Substitutions in a nanobody against a DUF1257 domain-containing protein

The target is a DUF1257 domain-containing protein from a marine sediment metagenome: MSHYTSVKTKIYEDATLIEVLKEMGYEVSYETNMNNSWGGNRRVNFQIVIPNSDNIGFVRKAGERNFSMVVDWFGVKGVSRREFLPKVMREYSKRIVYRQARAMGYRVEQHVNKKDNSIRMVLRKR

The starting nanobody, numbered sequentially along its chain, is: QVQLQESGGGLVQAGGSLRLSCAASGRTSSIYAMGWFRQAPGKEREFVATILLDVGITYYTDSVKGRFTISRDNAKNTVYLQMNSLKPDDTAVYYCAAKVNSGGFGIYEGSIDYWGQGTQVTVSS

The two are predicted to dock like this:
């Protein structure tokens, strides 16, 4: 039985997304067919390989700027449904803003609050 | 469309504090980031602070670091700018700004999709 869902994201850079996923410790596969444990299939641009689990995929459909995450949470093990995408978005957003600020001539100071892990960036113009 | 309403501006002595609020209304679910720019007399409008609403990451221009804090209340579609240790150089019209596009993060005014009408902050010595 397949319960694939597709979640729209604001992620548009495939290279940055892949870097984030690898930094989080995931193996990235470029196999475009993603199968779940119950015979469901989805076409994706790439997927993360989760040991002893169904995978999580990412797809950008023709005419769309941004990726969607494709997942059957019933078949995913060892990955938090509530925390996975928020963590991906946090790390992705951090990298994008750092690069955009640098491209606009800013130097970036990053400060992480140890108590709540909130991120504050200070942008210094040259 | 999105509408932004600032409040909390006023006159304060140097060393004092003010808290600005910006409430968003309309199609607020598409808002990616909200923040503040300011324009002093005779100067260009400049970036002050931004918060990414979904992830809570904050960005500040260096002249306000340690003195200003941007925060959010997503349930009310409102952001706040707590301004401490105010200096006469902070005197400006403060504009709330919102970016709705999924195409990255703008810290320059040309990338902003919606603006408030502004609220005056005046810091006397």
């Amino acid at each position: 039985m397949s319960h694939y869902t597709s979640v729209k994201t604001k992620i548009y850079e495939d290279a940055t997304l892949i870097e984030v996923l690898k930094e989080m410790g995931y193996e990235v596969s470029y196999e475009t067919n993603m199968n779940n444990s119950w015979g469901g299939n989805r076409r994706v641009n790439f997927q993360i390989v989760i040991p002893n689990s169904d995978n999580i995929g990412f797809v950008r459909k023709a005419g769309e700027r941004n990726f969607s995450m494709v997942v059957d949470w019933f078949g995913v093990k060892g990955v938090s449904r509530r925390e996975f995408l928020p963590k991906v978005m946090r790390e992705y957003s951090k990298r994008i803003v750092y690069r955009q600020a640098r491209a606009m001539g800013y130097r970036v100071e990053q400060h992480v609050n140890k108590k709540d892990n909130s991120i504050r960036m200070v942008l210094r113009k040259r | 469309q999105v509408q932004l309403q600032e409040s909390g501006g006023g006159l304060v002595q140097a060393g004092g504090s003010l808290r600005l609020s910006c409430a968003a209304s309309g199609r607020t679910s598409s808002i990616y980031a909200m923040g503040w720019f300011r324009q002093a007399p005779g100067k260009e409008r400049e970036f002050v602070a931004t918060i990414l609403l979904d992830v809570g990451i904050t960005y500040y221009t260096d002249s306000v670091k340690g003195r200003f804090t941007i925060s959010r209340d997503n349930a009310k579609n409102t952001v706040y700018l707590q301004m401490n240790s105010l200096k006469p150089d902070d005197t400006a019209v403060y504009y709330c700004a919102a970016k709705v596009n999924s195409g990255g993060f703008g810290i320059y005014e040309g990338s902003i999709d919606y603006w408030g009408q502004g609220t005056q902050v005046t810091v006397s010595s």

All structures and effects here come from computation, not from experiment.

Step 1. The binder's Gly104, in CDR3, only grazes target Ile96 and Gln100. Imagine a version that differs from this starting baseline only by p.Gly104Trp. How would its affinity compare?

Result: Predicted affinity is higher, and this becomes the baseline. Trp104 packs against target Gln100 and Met104. Its broad ring probably covers helix surface that glycine leaves bare, outweighing a few contacts lost elsewhere.

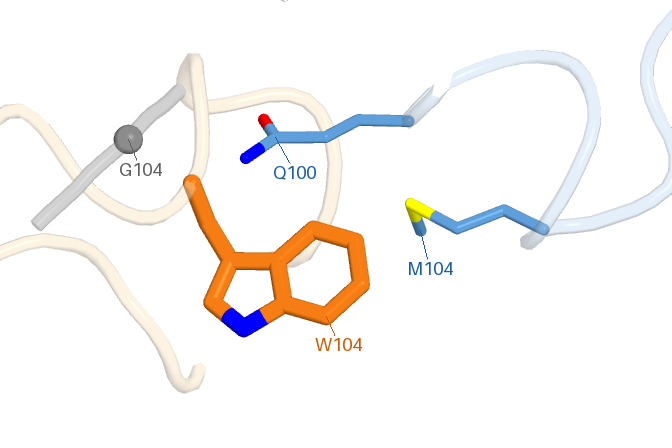
p.Gly104Trp beside target Gln100 and Met104, with the old side chain gray, the new one orange and target residues blue. The close-ups each come from a single predicted structure, whose polar contacts are dashed; only those that persist from model to model count as bonds in the text.

Step 2. The binder's Asp54, in CDR2, forms a salt bridge with target Lys10, while its Ser102 touches target Tyr12 and hydrogen-bonds to Arg65. What do p.Asp54Ser and p.Ser102His do to affinity?

Result: They lower predicted affinity sharply, and the baseline stays. No reliable binding arrangement emerges. Lost charge pairing or the bulk of histidine could be responsible.

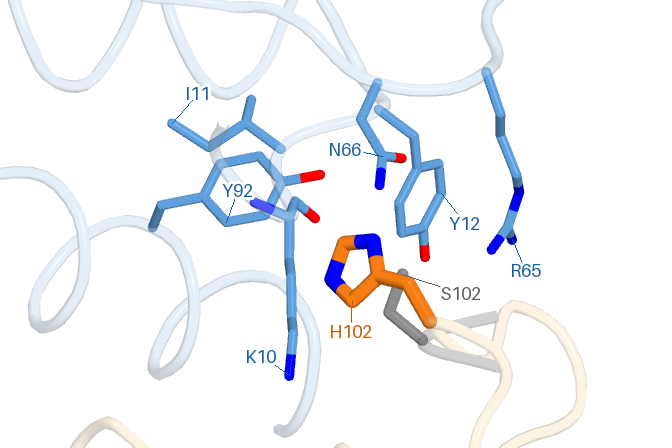
p.Ser102His near target Lys10, Tyr12 and Arg65.

Step 3. The binder's Val55 rests on target Met89 and Arg90, and its Tyr108 brushes target Met104. Would p.Val55Tyr with p.Tyr108Leu hurt binding?

Result: Yes, the pair is predicted to hurt and is dropped. Leu108 packs against target Met104, but Tyr55 keeps only Met89, and the binder's Asp54 loses its salt bridge. The larger ring may unsettle CDR2.

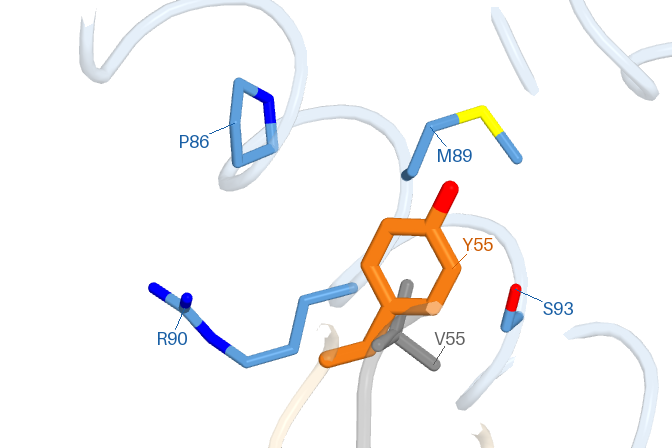
p.Val55Tyr near target Met89, Arg90 and Ser93.

Step 4. The binder's Ile31, in CDR1, makes a backbone hydrogen bond to target Lys10. Its Ser102 meets target Tyr12 and Arg65, and its Phe105 covers target Val97, Gln100 and Ala101. If the baseline acquires p.Ile31Tyr, p.Ser102Thr and p.Phe105Ile, which way does binding move?

Result: Steeply downward in the prediction, so none is kept. The model finds no convincing complex, leaving no contacts to show which substitution is responsible.

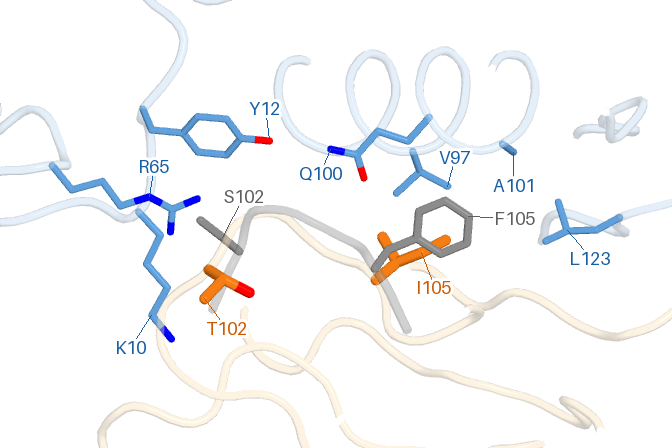
p.Phe105Ile and p.Ser102Thr with target Tyr12, Arg65, Val97 and Gln100.

Step 5. The binder's Leu52, in CDR2, lightly touches target Ser93 and Val97. How would p.Leu52Tyr change engagement with the target?

Result: It greatly weakens predicted engagement, and leucine stays. The variant has no dependable placement on the target. Despite leucine's light contact, there is probably too little room for a rigid aromatic ring.

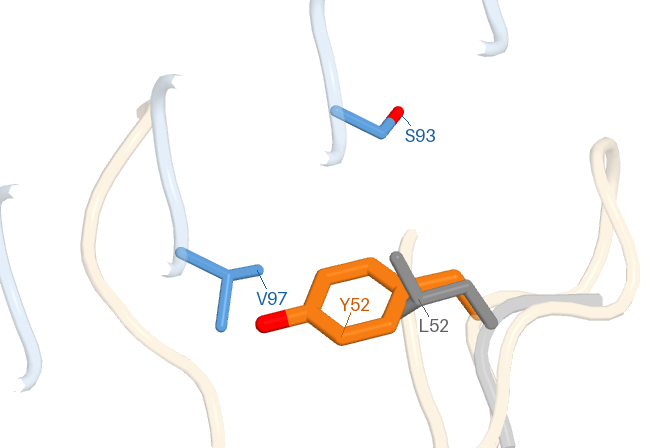
p.Leu52Tyr beside target Ser93 and Val97.

Step 6. The binder's Ser102 still touches target Tyr12 and hydrogen-bonds to Arg65. How would a version differing only by p.Ser102Asp compare in affinity?

Result: Predicted affinity is comparable, and the baseline is unchanged. Asp102 makes a backbone hydrogen bond with target Arg65 but no salt bridge, and the Tyr12 contact fades. One polar contact seems simply to replace another.

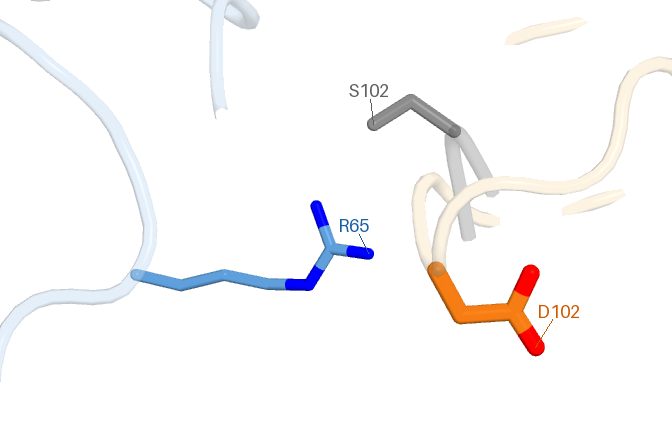
p.Ser102Asp beside target Arg65.

Step 7. The binder's Gly56 skims target Ile119, its Lys99 has no lasting target contact, and its Ser102 meets target Tyr12 and Arg65. What do p.Gly56Asn, p.Lys99Gln and p.Ser102Asp do to affinity?

Result: They raise predicted affinity, and all three enter the baseline. Asn56 rests on target Ser118 and pairs backbones with Ile119. Asp102 touches target Tyr12 and now forms a salt bridge with Arg65, while Gln99 makes no regular contact. The new pairings plausibly offset lost bonds to target Lys10, but aspartate alone was neutral, so credit belongs to the combination.

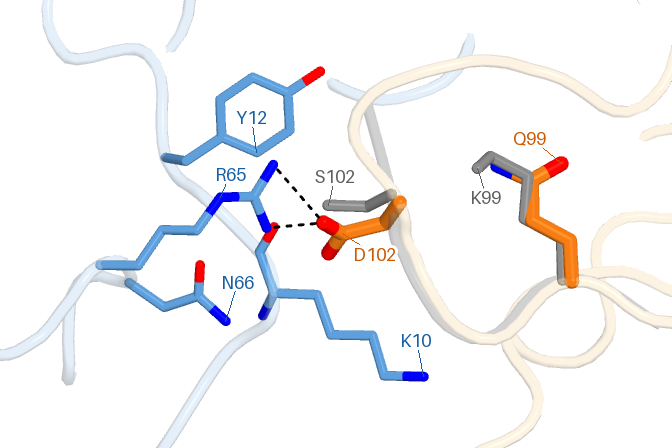
p.Ser102Asp and p.Lys99Gln near target Lys10, Tyr12 and Arg65.

Step 8. In the binder's CDR3, Gly103 hydrogen-bonds through the backbone to target Gln100, and Gly106 has no stable contact. Its Ile107 lies against target Met104, Tyr106 and Leu123, and its Tyr108 against Met104. Would p.Gly103Ile, p.Gly106Ser, p.Ile107Asp and p.Tyr108Ile hurt binding?

Result: No, they are predicted to help, and all are carried forward. Ile103 packs on target Tyr92, Ser93 and Ile96, and Asp107 hydrogen-bonds to target Tyr106. Ile108 keeps contact with target Met104, which Ser106 grazes. Wider helix coverage and fewer flexible glycines may compensate for the loss of Asp102's salt bridge.

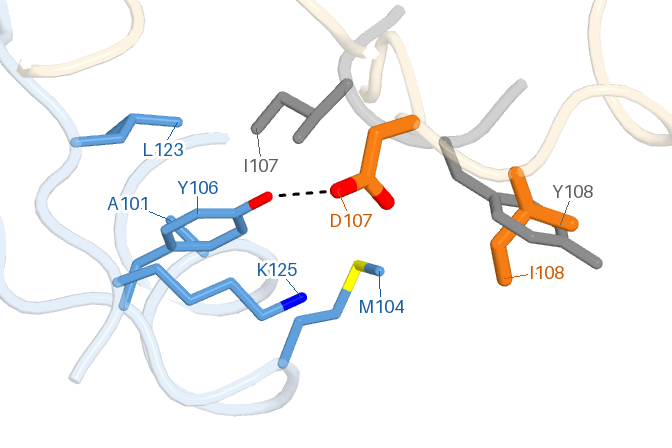
p.Ile107Asp and p.Tyr108Ile near target Met104, Tyr106 and Leu123.

Step 9. The binder's Asn56 adjoins target Ser118 and Ile119, its Tyr59 lies on target Val97, Met121 and Leu123, and its Ser106 grazes target Met104. With p.Asn56Arg, p.Tyr59His and p.Ser106Leu, which direction would binding take?

Result: Far downward, by prediction, and the baseline stands. No credible complex forms in the model. The smaller, more polar histidine may cover that hydrophobic patch poorly, though it is not tested alone.

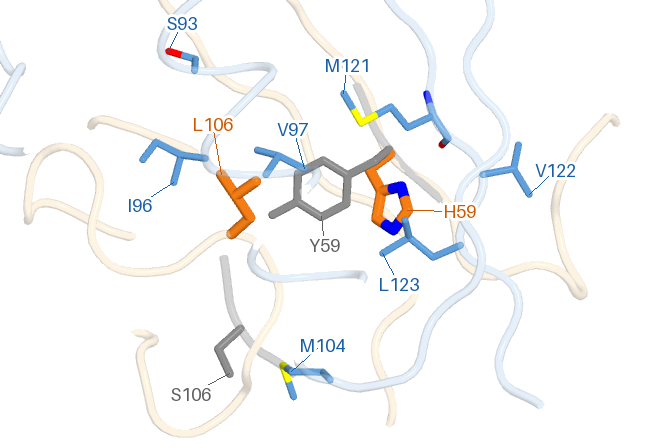
p.Tyr59His and p.Ser106Leu near target Val97, Met104, Met121 and Leu123.

Step 10. The binder's Leu52 brushes target Ser93 and Val97, its Val55 sits on target Met89 and Arg90, and its Asp102 hydrogen-bonds to target Tyr12. How would p.Leu52Ala, p.Val55Ala and p.Asp102Ser change engagement?

Result: They weaken predicted engagement severely and are discarded. Ala52 hardly reaches target Val97, Ala55 shifts to target Ser93 and Lys94, and Ser102 loses the hydrogen bond. The binder's Asp62 also loses backbone pairing with target Leu123, suggesting that the smaller side chains let the binder slip.

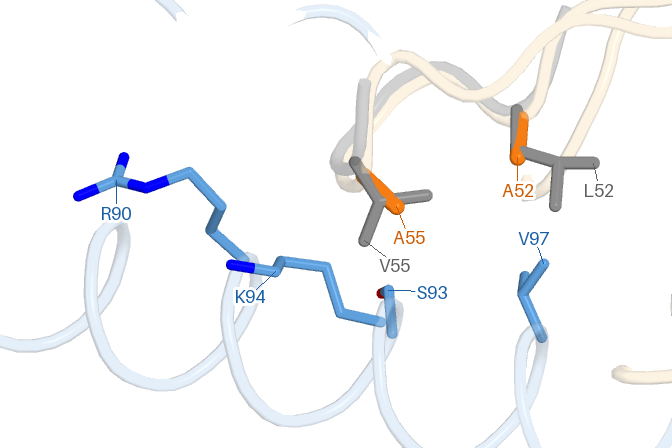
p.Val55Ala and p.Leu52Ala near target Arg90, Ser93, Lys94 and Val97.

Step 11. The binder's Asp54 just reaches target Lys10, its Val55 touches target Met89 and Arg90, and its Ile57 nestles among target Arg90, Ser93, Lys94 and Ile119. How would affinity compare after p.Asp54Ser, p.Val55Asn and p.Ile57Met?

Result: Predicted affinity is much lower, so the baseline remains. The binder cannot be placed with confidence. Polar asparagine and flexible methionine may fit less snugly than the branched hydrophobic residues they replace.

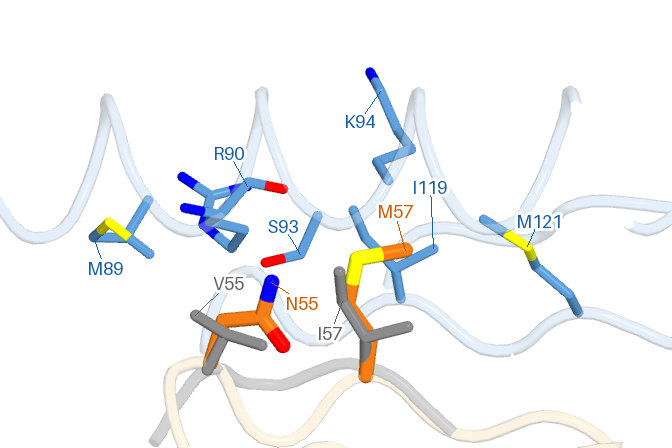
p.Ile57Met and p.Val55Asn near target Met89, Arg90, Lys94 and Ile119.

Step 12. The binder's Tyr32 leans on target Lys10 and hydrogen-bonds to Ser93, while its Asp102 hydrogen-bonds to target Tyr12. What do p.Tyr32Arg and p.Asp102Gly do to affinity?

Result: They lower predicted affinity substantially, and neither is kept. Arg32 puts positive charge beside target Lys10, Gly102 holds no contact, and the binder's Trp104 loses some packing. Repulsion and a looser CDR3 may both contribute.

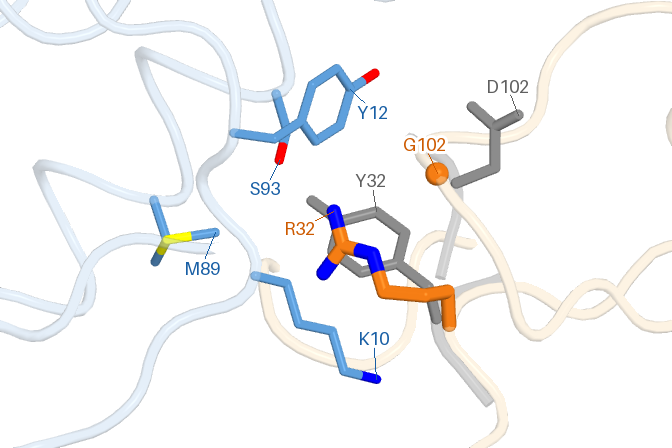
p.Tyr32Arg and p.Asp102Gly near target Lys10, Tyr12 and Ser93.

Step 13. The binder's Ile103 packs on target Tyr92, Ser93 and Ile96, while its Phe105 by now has no persistent contact. Would p.Ile103Arg with p.Phe105Ser hurt binding?

Result: No, the pair is predicted to help and joins the baseline. Arg103 lies against target Tyr12, and Ser105 skims target Met104. Arginine often pairs well with aromatic rings, but with other contacts both gained and lost, the cause is unclear.

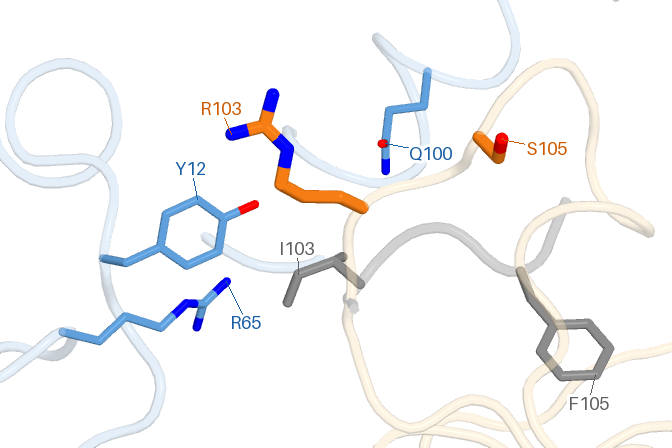
p.Ile103Arg and p.Phe105Ser near target Tyr12, Arg65 and Gln100.

Step 14. The binder's Thr58 pairs backbones with target Ile119 and Met121, and its Trp104 covers target Val97, Gln100, Ala101 and Met104. If the baseline gains p.Thr58Lys and p.Trp104Tyr, which way does binding go?

Result: Sharply downward in the model, and both are dropped. Lys58 retains the pairing, but Tyr104 moves to target Ile96, Arg99 and Gln100, and the binder's Lys65 loses its salt bridge to target Glu109. Reduced hydrophobic coverage and the added positive charge are both possible causes.

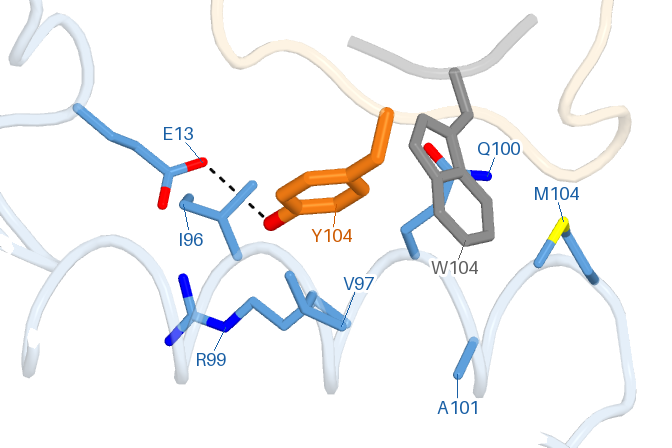
p.Trp104Tyr near target Ile96, Val97, Arg99, Gln100 and Met104.

Step 15. The binder's Leu52 packs on target Val97, its Ile57 on target Ser93, Lys94 and Ile119, and its Thr58 pairs with the target strand. How would p.Leu52Gln, p.Ile57Asp and p.Thr58Val change engagement?

Result: Predicted engagement is far weaker, and the baseline holds. No trustworthy complex appears, perhaps because burying polar and charged groups against hydrophobic residues is costly.

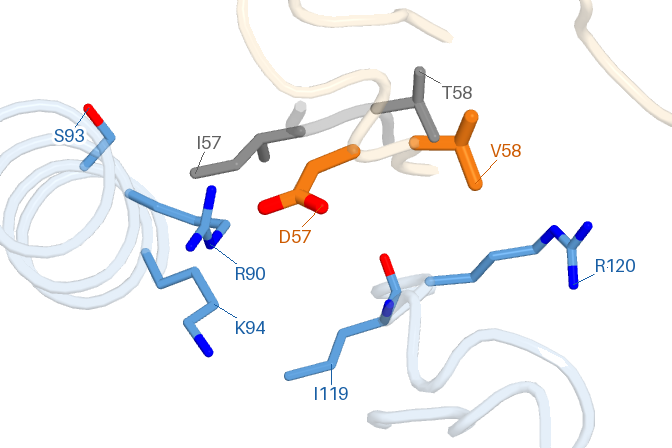
p.Ile57Asp and p.Thr58Val near target Lys94, Ile119 and Arg120.

The best design comes from step 13 and is predicted to bind far better than the start, with a confidently modelled interface: QVQLQESGGGLVQAGGSLRLSCAASGRTSSIYAMGWFRQAPGKEREFVATILLDVNITYYTDSVKGRFTISRDNAKNTVYLQMNSLKPDDTAVYYCAAQVNDRWSSDIEGSIDYWGQGTQVTVSS

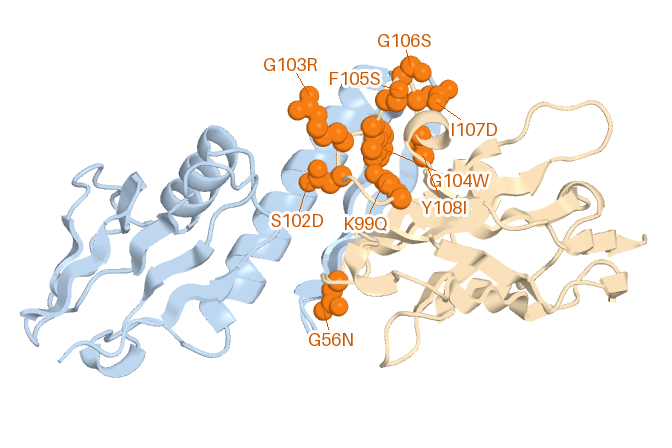
The final complex, with the target pale blue, the binder pale orange and side chains that differ from the start as orange spheres.

The predictions favor a binder that pairs with the target's strand while covering the neighboring helix. Binder positions 56, 58, 60 and 62 supply backbone bonds to target Ile119, Met121 and Leu123, flanked by a salt bridge from framework Lys65 to target Glu109. Against the helix, the models favor medium-sized hydrophobic side chains at binder positions 52, 55 and 57, tyrosine at 59 and tryptophan at 104, the only substitution that helps when tested alone. At the rim, binder Asp54 and Asp102 complement target Lys10 and Arg65, and Arg103 rests on target Tyr12, though their separate benefits are unproven.

The predictions argue most directly against tyrosine at binder position 52. Evidence from combined substitutions also discourages shrinking or adding polarity to the hydrophobic CDR2 residues, replacing Trp104, and placing positive charge beside target Lys10.